This site on a Streptomyces pentapeptide repeat-containing protein asks a binder to recognize loops where histidines, acidic side chains and glycines lie beside a few hydrophobic patches. Covering such a surface displaces water from polar groups, which then need new partners. The binder is a nanobody, numbered sequentially along its chain. Every structure here is a prediction, and every binding outcome is deduced from those structures without any measurement.

Target sequence: MSTSPAPARRPHWPHCRRGADPTTDPVGCCGIHVPGYTTCLAHLDDRGRNTYLASLTPGADIDHRGTPFTQNLLQSLLRSLRDPTTGKPHLGKAWFSRATFTGPAHFDGARFAGGALFHEATFTHDARFDSVTFSDHAEFGGGDLHGRRHVQRGDVREGRRVPRGEVRQ

Starting nanobody: QVQLQESGGGLVQAGGSLRLSCAVSGITFSRAIMYWYRQAPGKQRELVAIIYIAGMTEYADSAKGRFTISRDNTKNTVYLQMDNLKPEDTAVYYCNAERRKVHYWGQGTQVTVSS

Predicted structure:
Amino acid sequence: MSTSPAPARRPHWPHCRRGADPTTDPVGCCGIHVPGYTTCLAHLDDRGRNTYLASLTPGADIDHRGTPFTQNLLQSLLRSLRDPTTGKPHLGKAWFSRATFTGPAHFDGARFAGGALFHEATFTHDARFDSVTFSDHAEFGGGDLHGRRHVQRGDVREGRRVPRGEVRQ
Amino acid sequence: QVQLQESGGGLVQAGGSLRLSCAVSGITFSRAIMYWYRQAPGKQRELVAIIYIAGMTEYADSAKGRFTISRDNTKNTVYLQMDNLKPEDTAVYYCNAERRKVHYWGQGTQVTVSS
């Protein structure tokens, strides 16, 4: 049996391609298309982004694989998923695989009612998961959940820092 | 040592079905992310499907609606059910396990779909 590097990092989903250049970056932005659009959430124009965000309700499943999140974009997404009775974000299944978070990523108090995938997500600044509830499994990094923890339901302690490029190994 | 053993490949006519299996030993299977890849002659290896430890799945566009990845942690086995097979599905299919950022590959099993 052999071990080898993972295959090329081209996304296997329809992706935004913003900034693609045949010579320097043939893939471009890896963010998955928002349904009904040919760009990811980060690269929608304001009208499209506001339309998508307004369509969300607490408990919705979301899929933003490969999407580059600024702090403000993440905050806007989580606000659109706010449960008015608790004031906190409420998500169903959440796909954030290979998403990049280019500013502080604050998920404090969020409830993930379904599986939460952060596999191969990149956090360039602090990621905070204080008082987060995972009602199903949460997966971070390529191998962290395989050897270190399996979270079905519980809190992620305040102030836990995530090194650049990886959420807990 | 880690071993991945694929089985279930073969020759099948278009429109037919096959179920691939991959038995895994030498790692904690229930904590591994499992993948199926395929490689047709003259082409680069491509992802077919992923199943995470939580049971969430992802599929390449070419596989959606026709292929189903599943796992049985009591048997340390991942499966790929392939329905409505087409000649373009002809390839060597590889099982891959990811544990702690290390990827382990099986030797592959040939699937040939005749027209």

At the start, the binder's CDR2 loop supplies much of the contact, with Tyr52, Met56 and Glu58 spread across the site. Each step changes the running best, initially this design, and is compared with it.

The Tyr52Thr, Ile53Arg, Arg99Gly form of the binder is predicted to grip the target far less tightly. Tyr52 lies against the target's Leu117, His119 and Glu139, and Ile53 hydrogen-bonds to that glutamate through its backbone, while Arg99 in CDR3 has no stable partner. The variant has no reliable placement, perhaps because threonine cannot cover what the ring does.

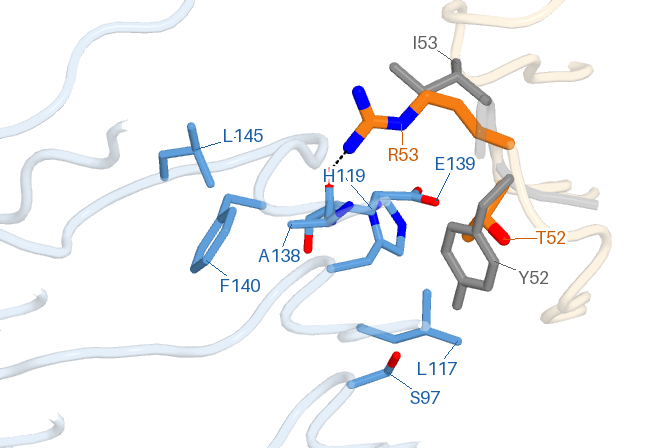
Ile53Arg and Tyr52Thr near the target's Leu117, His119 and Glu139, with old side chains gray, new ones orange and target residues blue. In every panel, a dashed line is a polar contact in that particular model; only those that persist from model to model count as bonds in the text.

Think of Arg31Tyr, Ile33Thr and Met56Gln as a large predicted downgrade to binding. In CDR1, Arg31 has no lasting contact and Ile33 rests on the target's His119. Met56 covers the target's Trp95, Gly115 and Leu117, a greasy patch that may suit glutamine's amide poorly. No dependable complex emerges.

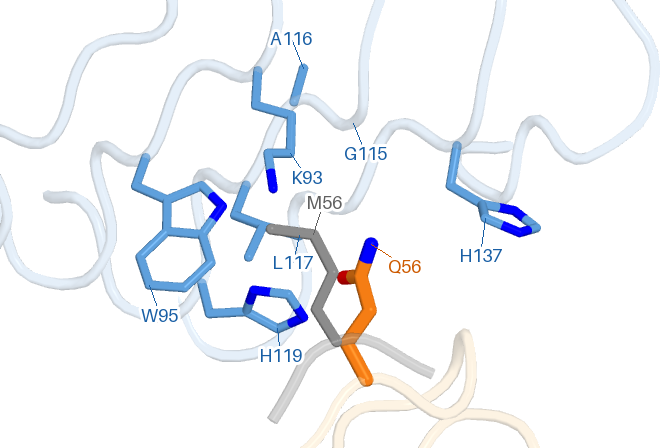
Met56Gln near the target's Trp95, Gly115 and Leu117.

If we introduce Ala54Asp and Thr57Ala in CDR2, we see much looser predicted binding and an uncertain pose. Thr57 only grazes the target's Trp95. Ala54 sits against the target's His137, so an aspartate there could be repelled by the nearby Glu139.

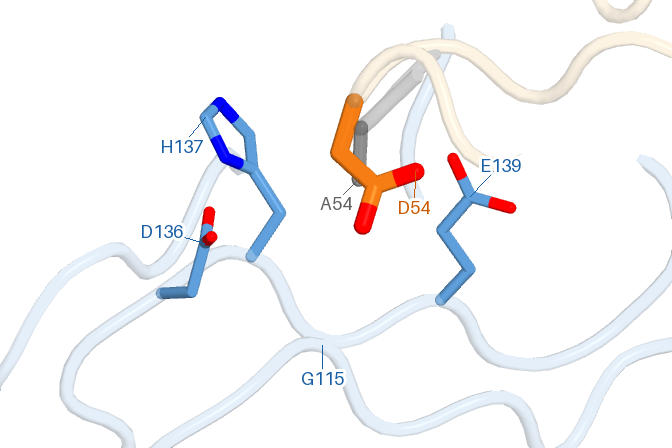
Ala54Asp, overlaid on the earlier pose, near the target's His137 and Glu139.

The Arg100Gly, Lys101Gly variant brings no real gain or loss in predicted binding and is set aside. Both CDR3 residues give up contact around the target's Gly142, and the binder's Ile53 and Met56 lose some packing. These long side chains apparently contribute little in this pose.

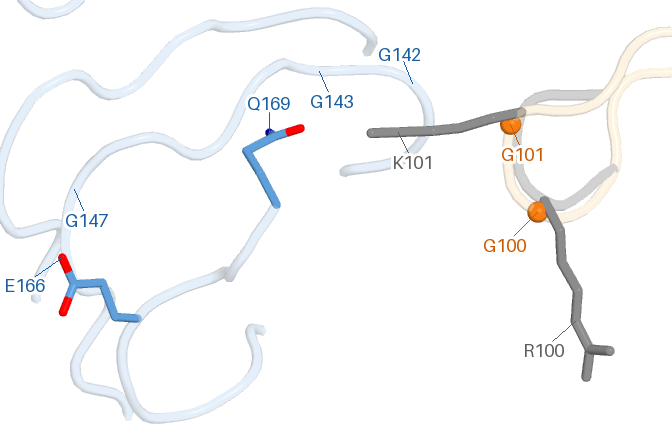
Lys101Gly and Arg100Gly near the target's Gly142 and Gly143.

The Tyr59Asn, Lys101Arg form is predicted to grip about as tightly, so the running best stays. Either residue at CDR2 position 59 just brushes the target's His12. Arginine keeps the positive charge at 101 but trades the target's Gly142 for Gln169, seemingly an even exchange.

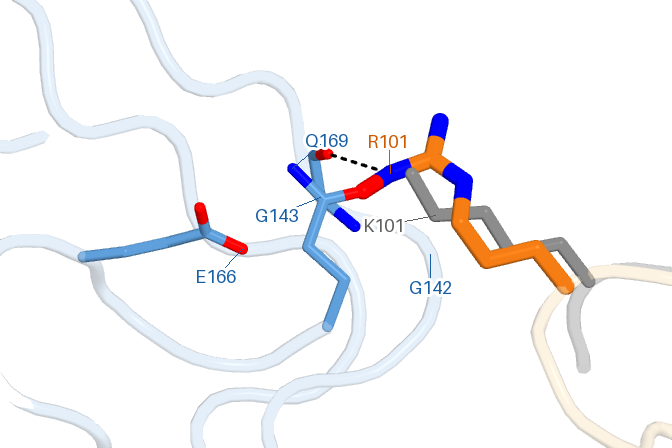
Lys101Arg near the target's Gly142 and Gln169.

Think of Ile33Leu, Tyr35Ala and Tyr52Gln as a steep downgrade in predicted binding. All three original residues meet the target's His119, though CDR1's Tyr35 does so only lightly. Removing both rings may leave the histidine poorly covered, and the variant finds no convincing position.

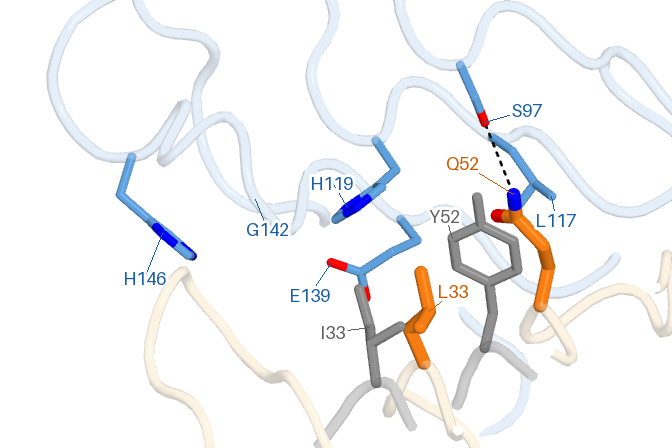
Tyr52Gln and Ile33Leu near the target's Leu117, His119 and Glu139.

With Thr57Asn, Glu58Leu and Arg99Phe, we see far looser predicted binding and no trustworthy pose. Of the original residues, only Glu58 is firmly engaged: it hydrogen-bonds to the target's His12, lies against Trp95 and forms a salt bridge with Arg65. Leucine can supply neither polar interaction, a likely cost.

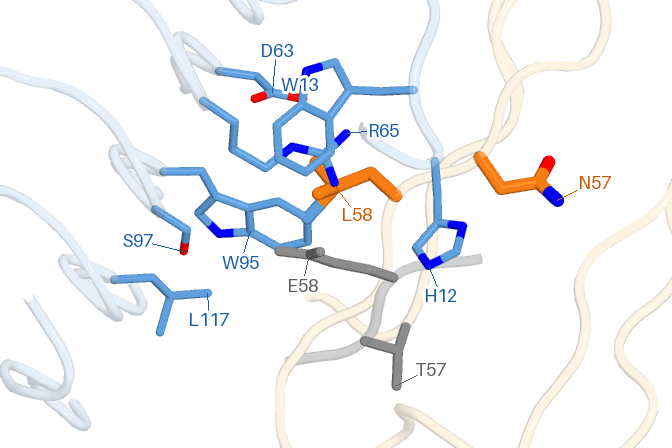
Glu58Leu and Thr57Asn near the target's His12, Arg65 and Trp95.

The Ile33Pro, Met56Trp variant is a keeper, predicted to bind better, and becomes the running best. Tryptophan retains methionine's partners and spreads onto the target's Lys93, Ala94 and Ala116. Proline leaves the target's His119 and only skims Glu139. The broad indole ring plausibly explains the gain, although neither change is tried alone.

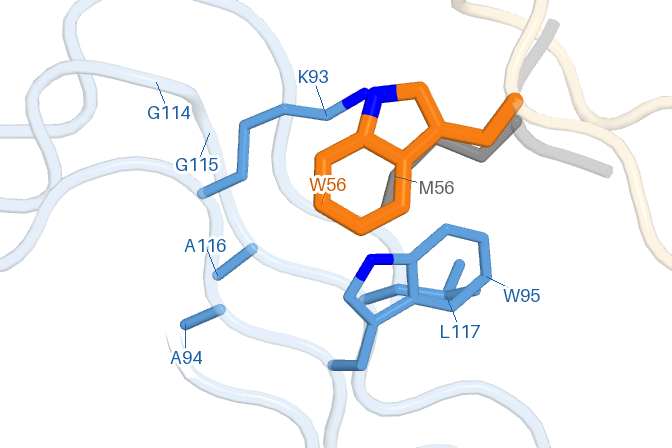
Met56Trp near the target's Lys93, Trp95, Gly115 and Leu117.

The Pro33Tyr, Trp56Met, Glu58Asp form is predicted to grip more tightly still and is carried forward. Tyrosine restores contact with the target's His119. The returning methionine now lies along the target's Gly115 and His137 through Glu139, while the shorter aspartate keeps glutamate's hydrogen bond and salt bridge. The binder's Lys101 gains a salt bridge to the target's Asp144, though its Lys64 nears the like-charged target Arg65. The overall fit seems to outweigh losing the indole.

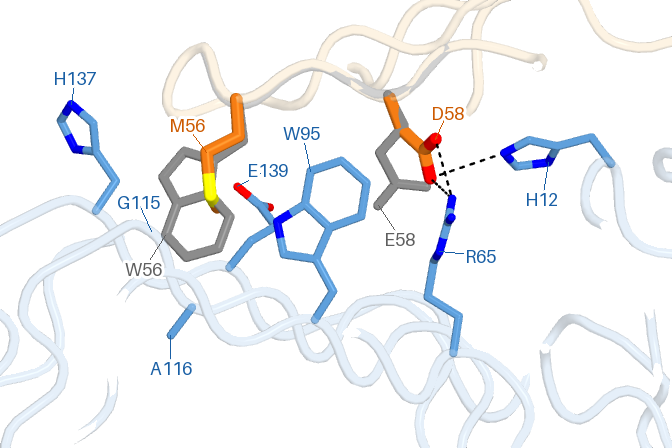
Trp56Met and Glu58Asp, with the old binder overlaid on the new pose, near the target's His12, Arg65, Gly115 and His137.

Think of Tyr35Lys, Ala54Arg and Tyr59Asn as a predicted upgrade to binding, making this the running best. Lys35 lightly meets the target's His119 and Glu120, and Asn59 still brushes His12. Arg54 stays against the target's His137 but loses the backbone hydrogen bond that alanine has been making to Glu139. The added positive charges may suit this acidic neighborhood, though neither forms a salt bridge.

The binder also shifts. Its Tyr52 gains a hydrogen bond to the target's His119, its Met56 regains the target's Leu117, and its framework Asp61 pairs backbone to backbone with the target's His12. The like-charge encounter at Lys64 disappears.

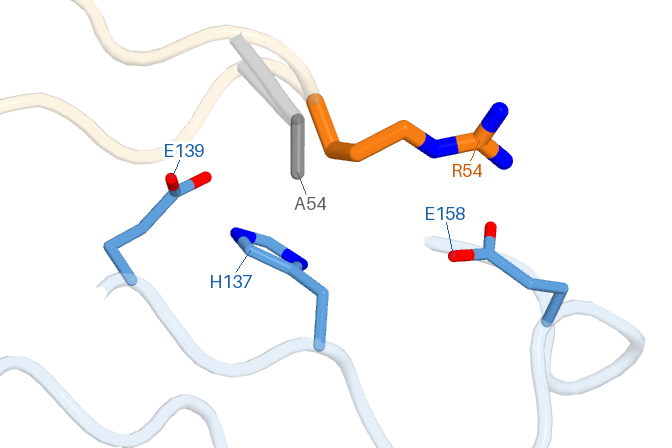
Ala54Arg, with the old binder overlaid on the new pose, near the target's His137, Glu139 and Glu158.

If we introduce Tyr33Thr, Arg54His and Asp58Thr, predicted binding loosens sharply and the pose becomes unreliable. In the running best, Tyr33 hydrogen-bonds to the target's Glu139 and Gly141 backbone. Threonine probably cannot reach as far, and at 58 it has no charge for the target's Arg65. Histidine's effect beside the target's His137 cannot be separated out.

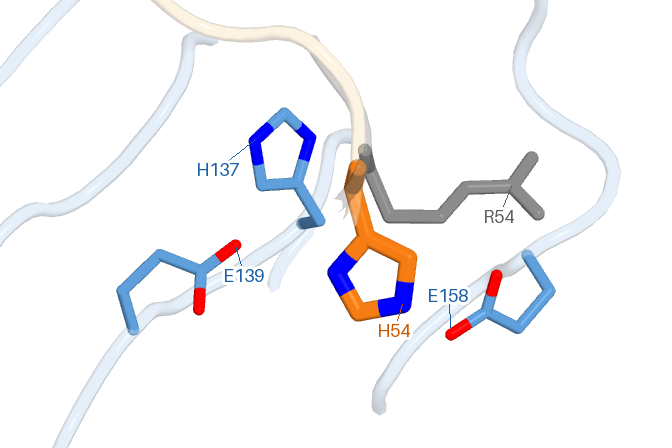
Arg54His, overlaid on the earlier pose, near the target's His137 and Glu139.

The Ile51Tyr, Tyr52Lys, Asp58Tyr variant is dropped, with much worse predicted binding. Ile51 in CDR2 has no regular partner, but the other changes remove both the ring at the target's His119 and the acid at its Arg65. Either loss might explain why the complex fails to settle.

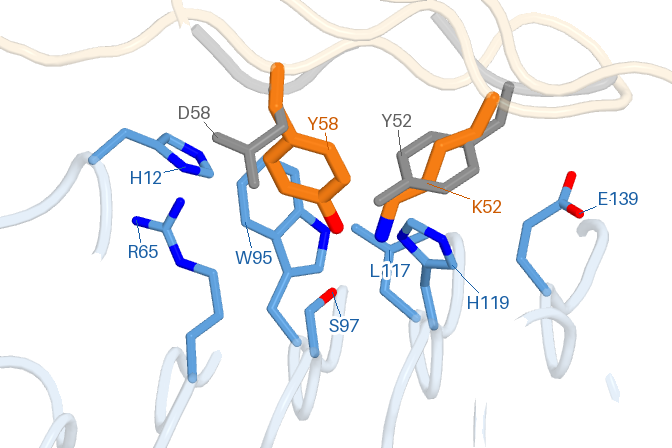
Tyr52Lys and Asp58Tyr, overlaid on the earlier pose, near the target's His12, Arg65 and His119.

The Lys35Val, Tyr52Arg, Gly55Glu form is predicted to grip far less tightly, with no clear placement. Lys35 makes only light contact, and Gly55 none that persists. Arginine is large and can hydrogen-bond, but is presumably a poor substitute for an aromatic face against the target's Leu117 and His119.

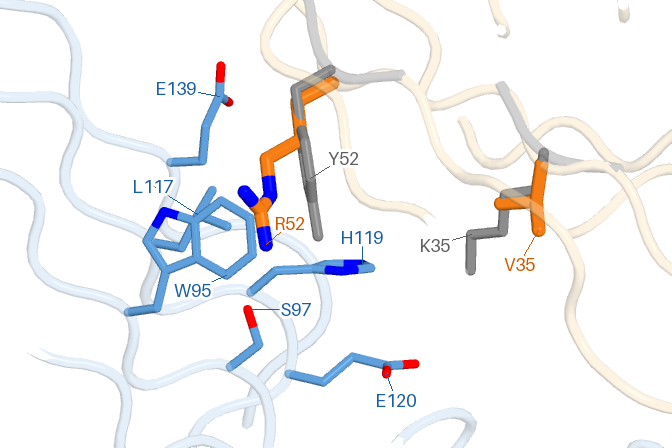
Tyr52Arg and Lys35Val, overlaid on the earlier pose, near the target's Leu117, His119 and Glu120.

Think of Arg54Glu, Gly55Ser and Asp58Lys as a major predicted downgrade. The charge reversals would put an acid near the target's Glu139 and a base beside its Arg65. Repulsion is a reasonable inference, but no credible pose is available to check it.

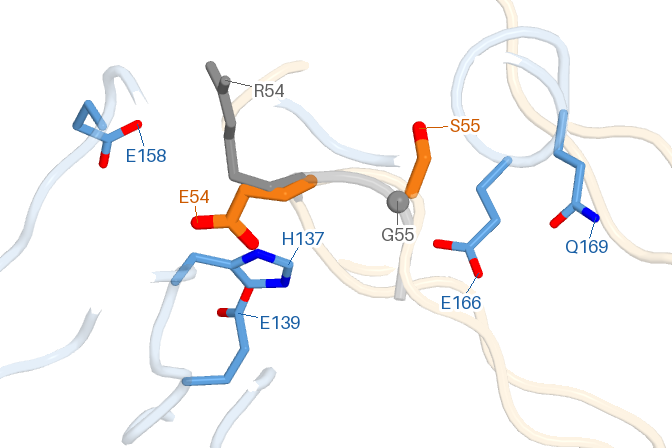
Arg54Glu and Gly55Ser, overlaid on the earlier pose, near the target's His137, Glu139 and Glu158.

With Tyr33Ile, Lys35Tyr and Arg54Ser, we see much looser predicted binding. Ile33 still meets the target's His119 but cannot make tyrosine's hydrogen bonds to Glu139 and Gly141. Tyr35 skims the target's His119, and Ser54 stays on His137. The binder shifts, and its Tyr52 also loses its hydrogen bond, suggesting that these contacts support one another.

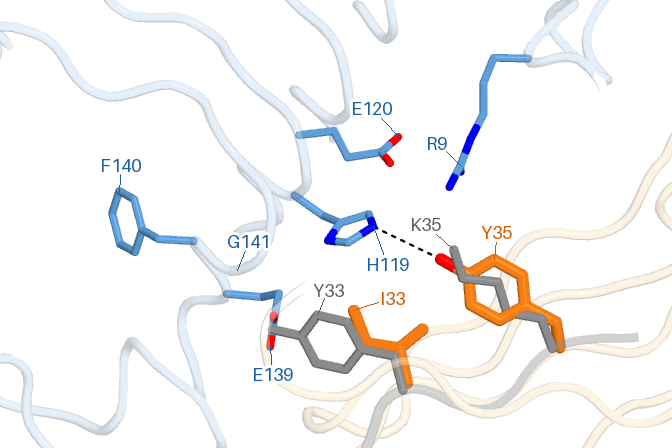
Tyr33Ile and Lys35Tyr near the target's His119, Glu120, Glu139 and Gly141.

The Tyr33Ile, Arg54Ser, Lys101Gly variant is dropped, predicted to bind worse. The pose moves, Ser54 keeps its contact, and Tyr33's hydrogen bonds are again missing. Glycine also forfeits Lys101's salt bridge to the target's Asp144 and hydrogen bond to the Gly143 backbone. The decline is smaller than in the previous step, which may reflect keeping Lys35.

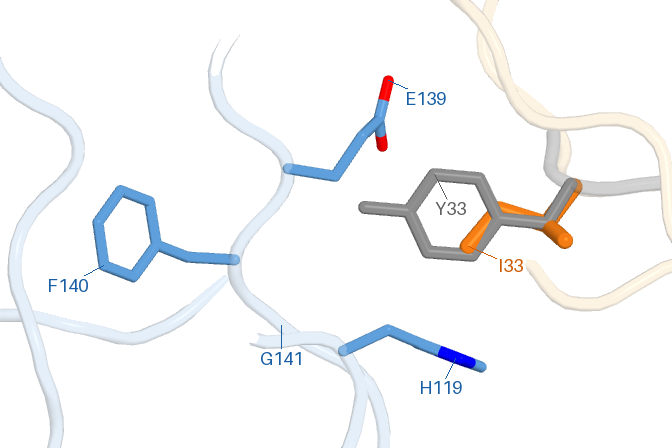
Tyr33Ile near the target's His119, Glu139 and Gly141.

The Ala32Ser, Ile53Val form is predicted to grip far less tightly. Neither residue at CDR1 position 32 holds a target contact, and valine grazes the target's Glu139 much as isoleucine does. The pose shifts, but the contacts do not explain so large a loss.

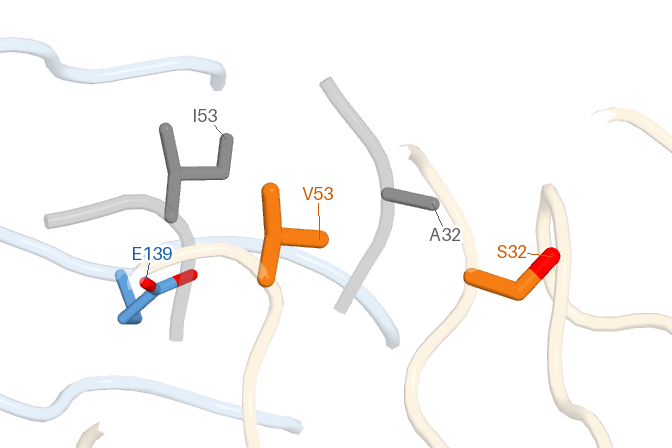
Ile53Val and Ala32Ser near the target's Glu139.

The overall best carries Ile33Tyr, Tyr35Lys, Ala54Arg, Glu58Asp and Tyr59Asn relative to the start. It has a confidently modelled interface and is predicted to bind far better than the starting nanobody.

Final nanobody: QVQLQESGGGLVQAGGSLRLSCAVSGITFSRAYMKWYRQAPGKQRELVAIIYIRGMTDNADSAKGRFTISRDNTKNTVYLQMDNLKPEDTAVYYCNAERRKVHYWGQGTQVTVSS

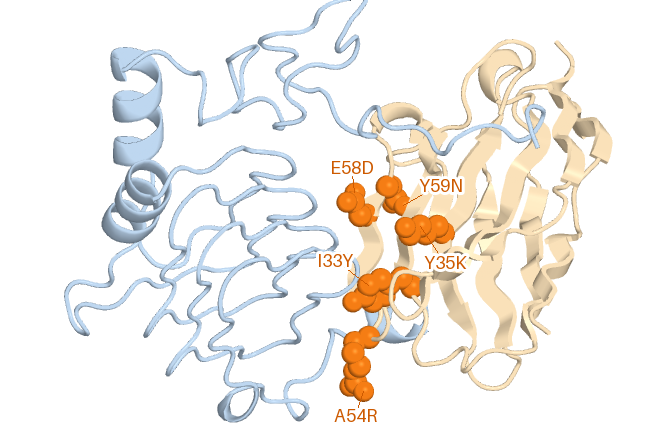
The whole final complex, with the target pale blue, the binder pale orange and side chains that differ from the start as orange spheres.

The predictions favor tyrosines at binder positions 33 and 52, covering the target's His119 and Glu139 while supplying hydrogen bonds. They favor an acid at 58 for the target's His12 and Arg65, and a sizeable hydrophobic side chain, methionine or tryptophan, at 56 near Gly115 and Leu117. Positive residues at 35, 54 and 101 appear to suit the acidic surroundings in the final pose. The binder's Glu98 adds a hydrogen bond to the target's His119, and its framework residues Leu47, Ala60 and Asp61 support the target's His12.

The predictions disfavor removing the ring at 52 or the acid at 58, placing an acid at 54, and putting a polar amide at 56. Even conservative changes at 32 and 53 can be costly together. Because every step combines changes, these preferences remain inferences about individual positions.